Interviewer: The target is the sulfurtransferase complex subunit TusD from Colwelliaceae, with this sequence: MSVYTLVVTTPPHQNNTATALEFAQATLAAGHTINGIFFYRDGVLNASKLTAMPSDELQAISAFVKLNEDHQVPLHLCITAGEKRGLTDDQQTMNIHSAFTVSGLGEMVELSTNADKVIQL

The starting binder is this nanobody: QVQLVESGGGLVQPGGSLRLSCAASGSTSSIFIMGWYRQAPGEQRESVASMLNDKPLYYADSVKGRFTISRDNAKNTVALQMNSLKPEDTAVYYCHAETLIGNEDYDYWGQGTQVTVSS

Predicted starting complex, target first:
Amino acid sequence: MSVYTLVVTTPPHQNNTATALEFAQATLAAGHTINGIFFYRDGVLNASKLTAMPSDELQAISAFVKLNEDHQVPLHLCITAGEKRGLTDDQQTMNIHSAFTVSGLGEMVELSTNADKVIQL
Amino acid sequence: QVQLVESGGGLVQPGGSLRLSCAASGSTSSIFIMGWYRQAPGEQRESVASMLNDKPLYYADSVKGRFTISRDNAKNTVALQMNSLKPEDTAVYYCHAETLIGNEDYDYWGQGTQVTVSS
Repeated sequence: MSVYTLVVTTPPHQNNTATALEFAQATLAAGHTINGIFFYRDGVLNASKLTAMPSDELQAISAFVKLNEDHQVPLHLCITAGEKRGLTDDQQTMNIHSAFTVSGLGEMVELSTNADKVIQL
Repeated sequence: QVQLVESGGGLVQPGGSLRLSCAASGSTSSIFIMGWYRQAPGEQRESVASMLNDKPLYYADSVKGRFTISRDNAKNTVALQMNSLKPEDTAVYYCHAETLIGNEDYDYWGQGTQVTVSS
């Protein structure tokens, strides 16, 4: 049993994001824990309420939200990467899904310090 | 400011090994990511491997099981052990560092070192 931190740097439509979701699900099914998923660079787009994926493609955002809801996996969104990509927690604009916590890169470092393994897919 | 100096590149036959090293100097206490990128002629620069502080963070699928990133005891160096080298590993390899100062992150690049895998 190990504690994992996951780092996601790819947007919802890229295969690496699907791989990260499969890894997260398999990791939890194997009895390991995920102390957080940190969304950095283009990965912040996984938190956008404005993304619309065709129904016959992976619904990555809903899958990450399900990990949070069903397994209490924290979802951390990099504030600076989000702002650079038009994501804001401003209450009037609010385009970030509520399952995501807005965080800084210092949180990624802290998660990694408290984990046995850190992996970016 | 951070300065990065690579060493260890060269010509090697397929199946051979090389070890790249990168020494960081300057304001190194703010570095939180160090790693390696590569660029082959006519291609975009791609991430090869990286470390988040003392932990391996990322390996490209094409190098998993063959390359190992590590941090030397000096703490300001990162190394890439490249085993079972293939012609497709031929590229210029760049050391990369990412610093975090307050809420701002900055990228720094080395000059690159050539790795050529050829018979």

How does it sit?

Designer: All structures and binding outcomes here are predictions, with no experiment behind them. Numbering runs sequentially along each chain, without an antibody scheme. The binder's Phe32 in CDR1, Leu52 in CDR2 and Leu100 in CDR3 cover a helical patch formed by the target's Leu105, Met108, Val109 and Ser112. CDR2 also reaches the target's Val7, Val118 and Gln120, while acidic CDR3 residues meet its Tyr40 and Arg41. Each variant is compared with the baseline, the best design so far.

Interviewer: The binder's Tyr58 lies against the target's Gln120. Is predicted binding preserved, improved or reduced on changing tyrosine 58 to valine?

Designer: Greatly reduced. The variant has no reliable docked position. Valine is short and branches near the backbone, so it probably cannot cover Gln120 as tyrosine does.

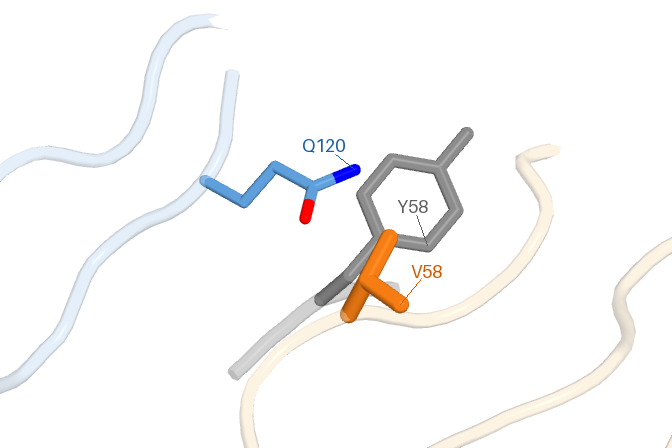
Tyrosine 58 to valine beside the target's Gln120, with the old side chain gray, the new one orange and target residues blue. Only one of the repeated predictions is pictured each time, with dashes for its possible hydrogen bonds; the text follows the consensus of the predictions, so the two can differ.

Interviewer: The binder's Leu100 touches the target's Leu105. Is it true that changing leucine 100 to glycine would leave binding unaffected?

Designer: No, predicted binding drops sharply, and the placement becomes uncertain. Glycine removes the hydrophobic side chain and may also loosen CDR3.

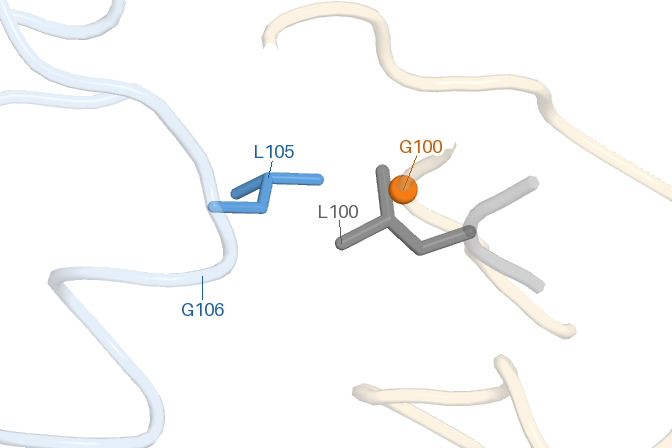
Leucine 100 to glycine, with the target's Leu105 and Gly106.

Interviewer: The binder's Leu52 rests against the target's Met108 and Ser112. Is the leucine 52 to tyrosine variant expected to bind worse than the baseline?

Designer: Yes, far worse. No convincing complex emerges, perhaps because a rigid aromatic ring is too bulky against this helix.

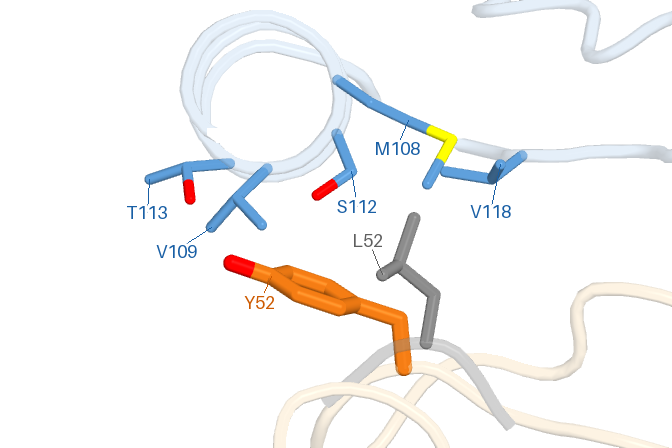
Leucine 52 to tyrosine, laid onto the earlier pose, near the target's Met108, Val109 and Ser112.

Interviewer: At that same contact with Met108 and Ser112, does changing leucine 52 to methionine preserve, improve or reduce binding?

Designer: It reduces predicted binding, though less drastically. Methionine keeps both partners, and the binder's Lys55 gains contact with the target's Val118, so the contacts don't explain the loss. Leucine's shape may simply fit better.

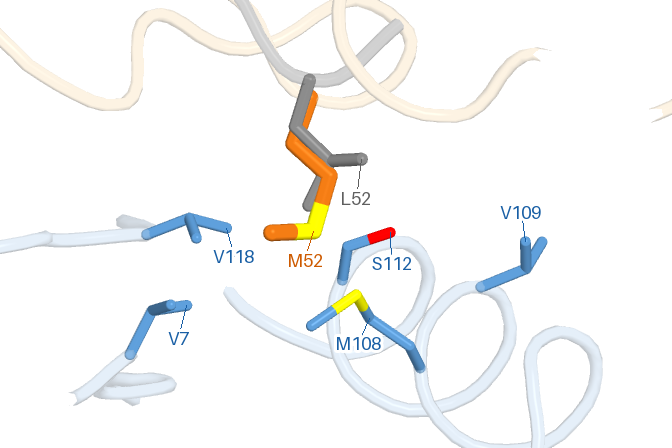
Leucine 52 to methionine, with the target's Met108, Ser112 and Val118.

Interviewer: The binder's Asn103 only grazes the target's Thr80. Would changing asparagine 103 to serine leave binding unaffected?

Designer: Yes, essentially unaffected in the prediction. Serine brushes Thr80 just as lightly, suggesting that neither side chain contributes much. Asparagine stays.

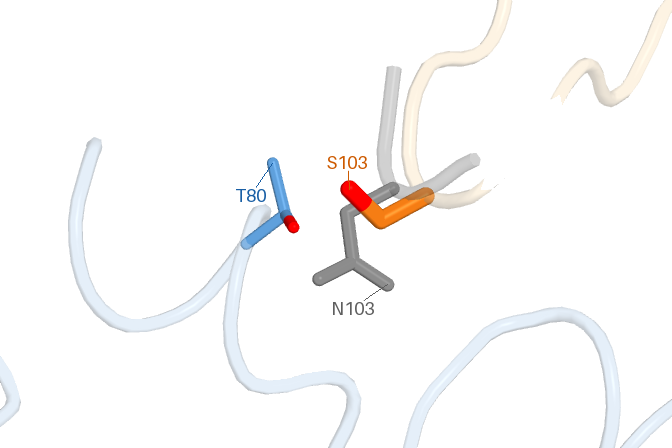
Asparagine 103 to serine beside the target's Thr80.

Interviewer: Back to the binder's Leu100, against the target's Leu105. Is the leucine 100 to methionine variant a worse binder?

Designer: No, it is predicted to be better, and it becomes the baseline. Methionine keeps Leu105 and also reaches the target's Gly106. Elsewhere, the binder's Asn103 gains a backbone hydrogen bond to the target's Thr80, and its Lys55 meets the target's Val118. A longer, flexible hydrophobic chain probably fits the surface that glycine leaves open.

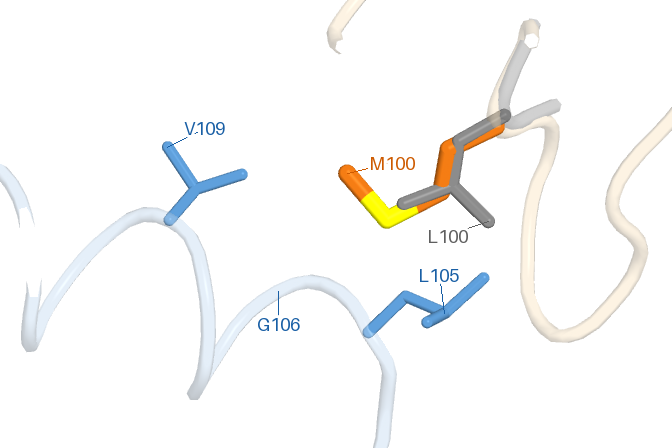
Leucine 100 to methionine, with the target's Leu105, Gly106 and Val109.

Interviewer: With the binder's Leu52 still against Met108 and Ser112, is binding preserved, improved or reduced on changing leucine 52 to arginine?

Designer: Heavily reduced, by prediction, with no dependable pose. Arginine likely brings too much length, and a charge, to a largely nonpolar spot.

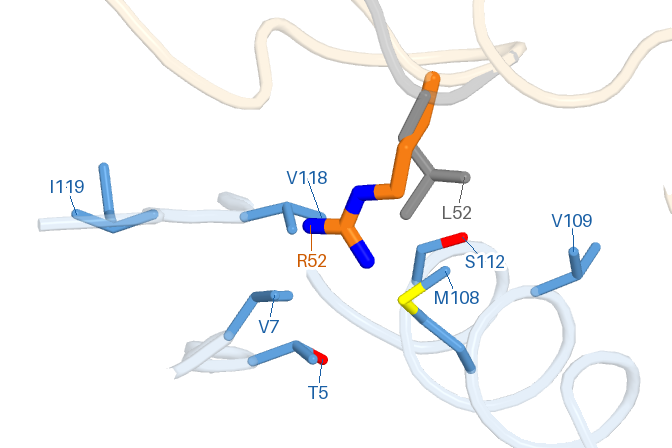
Leucine 52 to arginine, laid onto the earlier pose, near the target's Met108, Ser112 and Val118.

Interviewer: The binder's Tyr58 still contacts Gln120. Is it true that changing tyrosine 58 to threonine would make no difference?

Designer: No, computed binding falls a long way. Threonine still touches Gln120, and the binder's Lys55 gains a hydrogen bond to the backbone of the target's Ala115. But the binder's Leu57 loses its backbone hydrogen bond with Gln120. Like valine, this short, branched residue may unsettle how CDR2 lines up with the target.

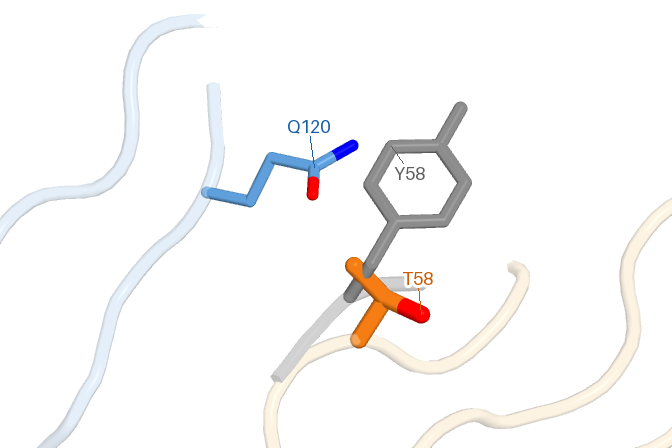
Tyrosine 58 to threonine beside the target's Gln120.

Interviewer: The binder's Phe32 spans the target's Leu105, Met108 and Val109. Does the phenylalanine 32 to proline variant bind worse?

Designer: Yes, it is predicted to be much worse, and it finds no clear seat. Proline gives up a broad hydrophobic face and could also distort CDR1.

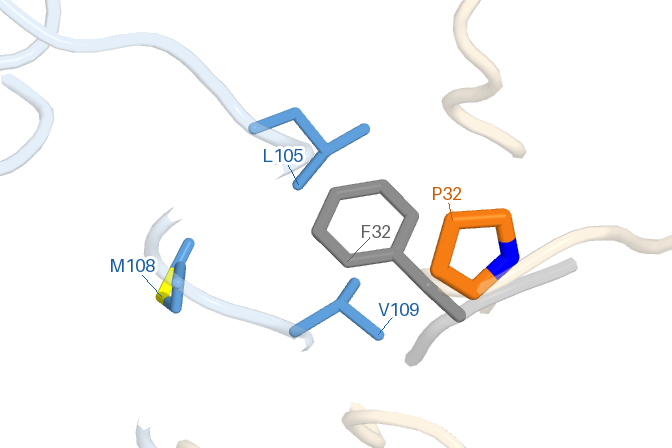
Phenylalanine 32 to proline, with the target's Leu105, Met108 and Val109.

Interviewer: The binder's Leu52 meets Met108 and Ser112, while its Leu57 touches the target's Val7, Val118 and Gln120, bonding to Gln120 through the backbone. Is binding preserved, improved or reduced on changing leucine 52 to valine together with leucine 57 to isoleucine?

Designer: Strongly reduced in the prediction, with the docking unresolved. Both replacements stay hydrophobic but branch closer to the backbone, so shape may be the problem. Either could be responsible.

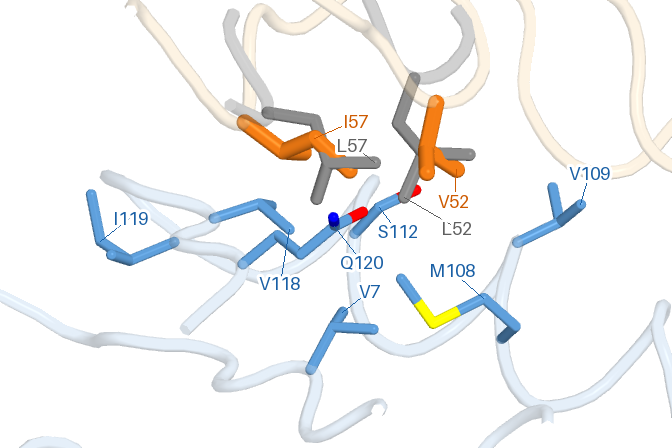
Leucine 52 to valine and leucine 57 to isoleucine, with the target's Val7, Met108, Ser112, Val118 and Gln120.

Interviewer: Take the binder's Leu52, on Met108 and Ser112, and its Tyr58, on Gln120. Would changing leucine 52 to tyrosine and tyrosine 58 to glutamine leave binding unaffected?

Designer: No, expected binding drops steeply, and no trustworthy pose appears. Tyrosine at 52 does that alone, so this says little about glutamine at 58.

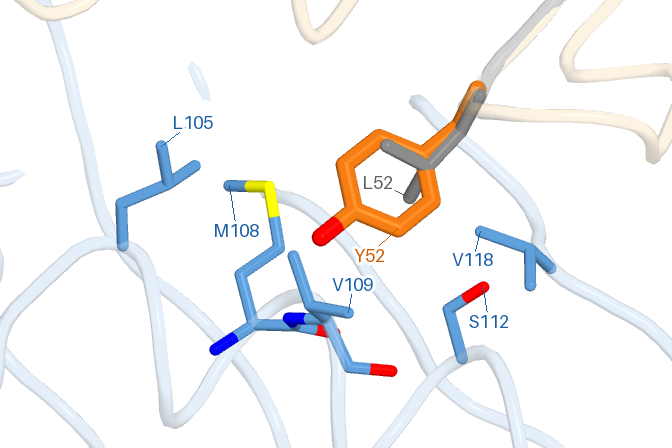
Leucine 52 to tyrosine, near the target's Met108, Val109 and Ser112.

Interviewer: The binder's Leu57 lies across Val7, Val118 and Gln120. Is the leucine 57 to lysine variant worse than the baseline?

Designer: Yes, far worse as modelled, and it cannot be placed with confidence. Burying lysine's charge against the target's valines is probably costly.

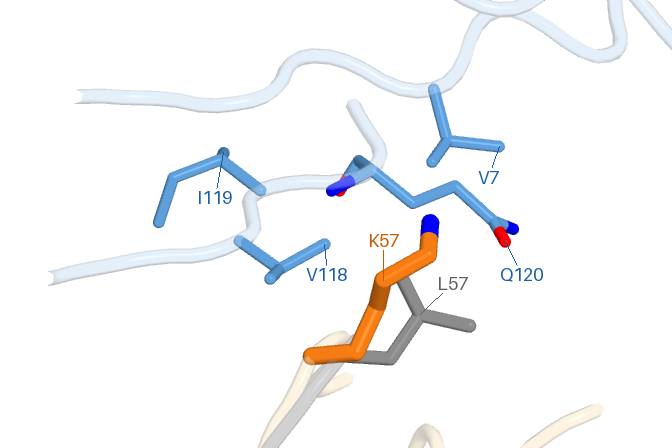
Leucine 57 to lysine, laid onto the earlier pose, with the target's Val7, Val118 and Gln120.

Interviewer: The binder's Lys55 hydrogen-bonds to the backbone of the target's Ser112 and leans on its Val118. Does changing lysine 55 to alanine preserve, improve or reduce binding?

Designer: It reduces predicted binding severely, leaving the pose in doubt. Alanine has neither the amino group for that bond nor the long stem to reach Val118, and the loss of either could matter.

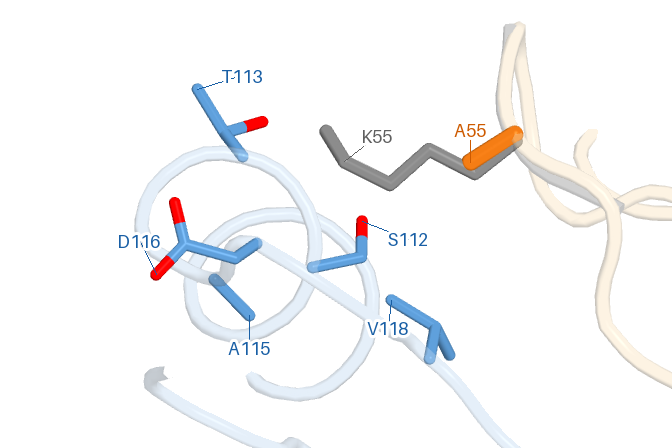
Lysine 55 to alanine, with the target's Ser112, Ala115, Asp116 and Val118.

Interviewer: The binder's Asp105 touches the target's Leu105. Is it true that changing aspartate 105 to glutamate would leave binding unaffected?

Designer: Yes, the prediction is about the same. Glutamate only skims the target's Tyr40, Arg41, Lys84 and Leu105. It keeps the charge, and its extra length appears to add nothing firm. Aspartate stays.

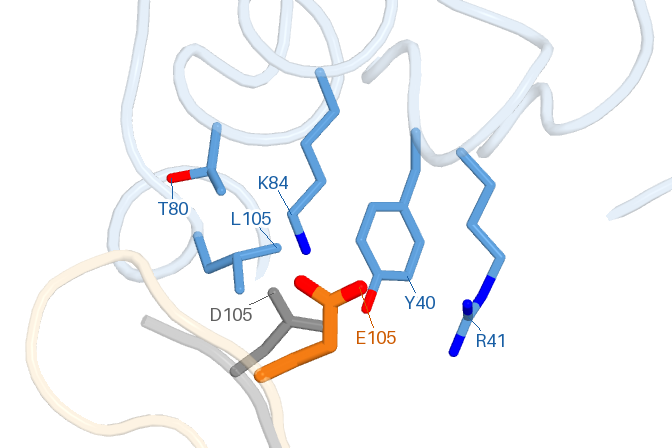
Aspartate 105 to glutamate, with the target's Tyr40, Arg41, Lys84 and Leu105.

Interviewer: The binder's Leu57 sits on Val7, Val118 and Gln120, and its Asp105 on the target's Leu105. Is a variant changing leucine 57 to tryptophan and aspartate 105 to tyrosine worse?

Designer: Yes, predicted binding is far weaker, with no settled arrangement. Either large ring could crowd the interface, and their effects cannot be separated.

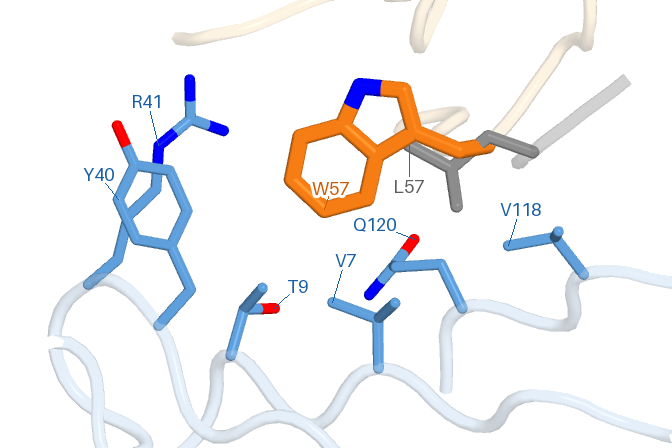
Leucine 57 to tryptophan, near the target's Val7, Val118 and Gln120.

Interviewer: The binder's Glu98 forms a salt bridge with the target's Arg41. Is binding preserved, improved or reduced on changing glutamate 98 to arginine?

Designer: Improved, according to the prediction, so Arg98 joins Met100 in the baseline. Arginine hydrogen-bonds to the target's Tyr40, but it puts a positive charge near Arg41, and the binder's Leu57 loses contact with Val118. The contacts don't readily explain the gain. Possibly the binder's Asp105 and Asp107 offset the repulsion.

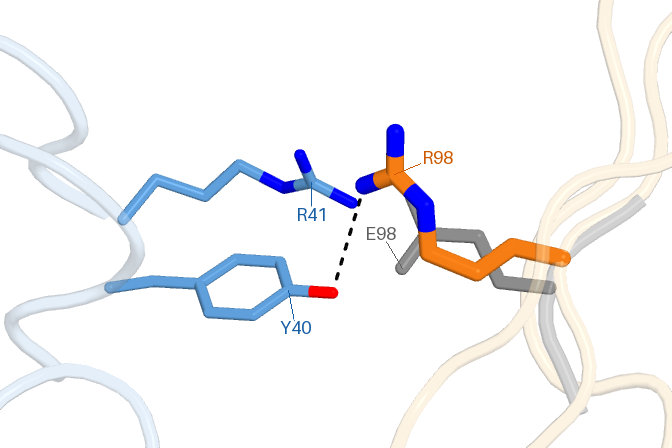
Glutamate 98 to arginine, with the target's Tyr40 and Arg41.

Interviewer: In this baseline the binder's Leu52 still touches Met108 and Ser112. Would changing leucine 52 to arginine leave binding unaffected here?

Designer: No, predicted binding plunges, again without a credible pose. The new CDR3 apparently does nothing to accommodate a long, charged residue here.

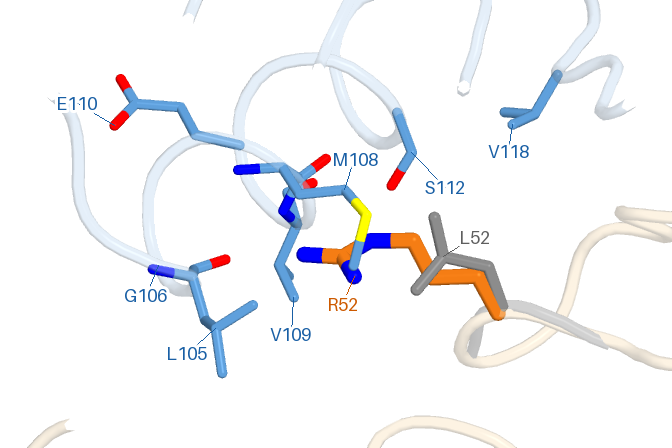
Leucine 52 to arginine, laid onto the earlier pose, with the target's Met108, Val109, Glu110 and Ser112.

Interviewer: The binder's Thr28, in CDR1, has no consistent contact with the target. Is the threonine 28 to valine variant worse?

Designer: No, it is predicted to be equivalent. Valine makes no lasting contact either, which probably explains the indifference. Threonine stays.

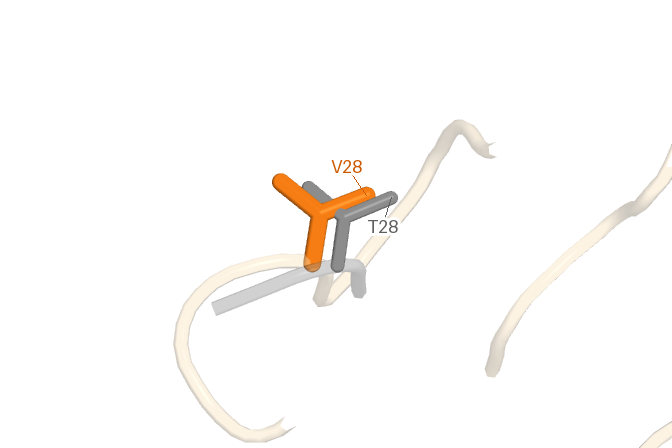
Threonine 28 to valine, with no target residue close enough to draw.

Interviewer: The binder's Leu57 now touches Val7 and Gln120, keeping its backbone bond, and its Tyr58 lies against Gln120. Is binding preserved, improved or reduced on changing leucine 57 to methionine together with tyrosine 58 to methionine?

Designer: Improved in the prediction, and both are carried forward. Met57 keeps those contacts and the backbone bond while regaining the target's Val118, and Met58 still covers Gln120. Long, flexible, uncharged chains may mould well to this strand surface, though neither replacement can be credited alone.

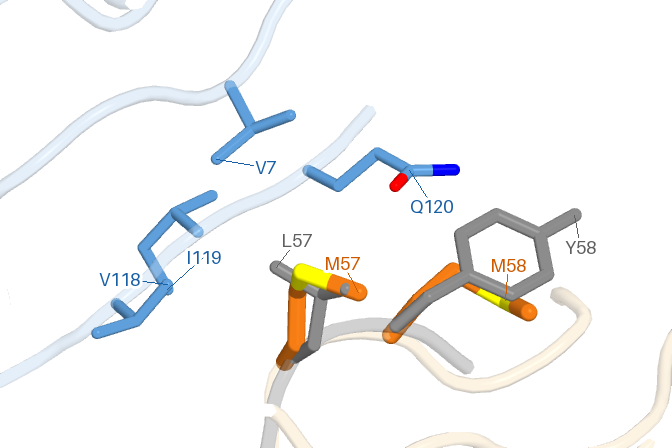
Leucine 57 to methionine and tyrosine 58 to methionine, with the target's Val7, Val118 and Gln120.

Interviewer: Which design comes out best overall?

Designer: That one, carrying Met57, Met58, Arg98 and Met100. Its modelled interface is confident, and it is predicted to bind far better than the start. Its sequence is: QVQLVESGGGLVQPGGSLRLSCAASGSTSSIFIMGWYRQAPGEQRESVASMLNDKPMMYADSVKGRFTISRDNAKNTVALQMNSLKPEDTAVYYCHARTMIGNEDYDYWGQGTQVTVSS

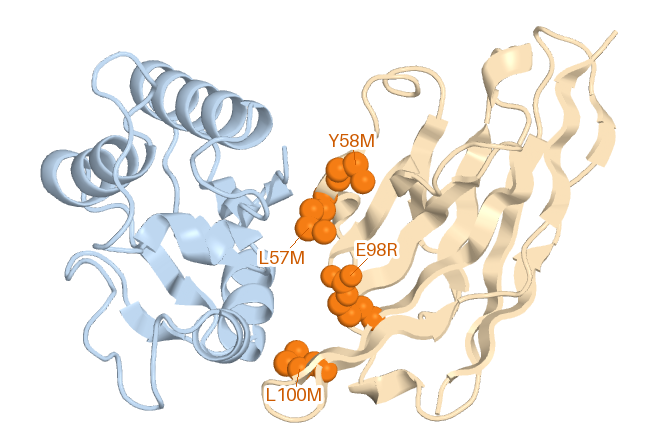
The whole final complex, with the target pale blue, the binder pale orange and side chains that differ from the start as orange spheres.

Interviewer: So what does this target want from a binder?

Designer: The predictions favor well-fitted hydrophobic side chains on the target's helix from Leu105 to Ser112. That means the binder's Phe32 over Met108 and Val109, Leu52 against Met108 and Ser112, and Met100 on Leu105 and Gly106. Position 52 looks especially selective, since even methionine does worse.

Along the target's Val7, Val118 and Gln120, they favor methionines at binder positions 57 and 58, with the backbone bond from 57 to Gln120 intact. The binder's Lys55 is worth keeping, as it ends up hydrogen-bonding to the backbone of the target's Ser112 and Ala115.

At the polar edge, they favor the binder's Arg98 bonding to the target's Tyr40. In the final model the binder's Asp105 and Asp107 pair with the target's Arg41, and its Glu104 with the target's Lys84. Binder positions 28, 103 and 105 tolerate the conservative replacements tried.

The predictions argue against tyrosine or arginine at binder position 52, lysine at 57, short branched residues at 58, proline at 32, and stripping back the side chains at 55 or 100.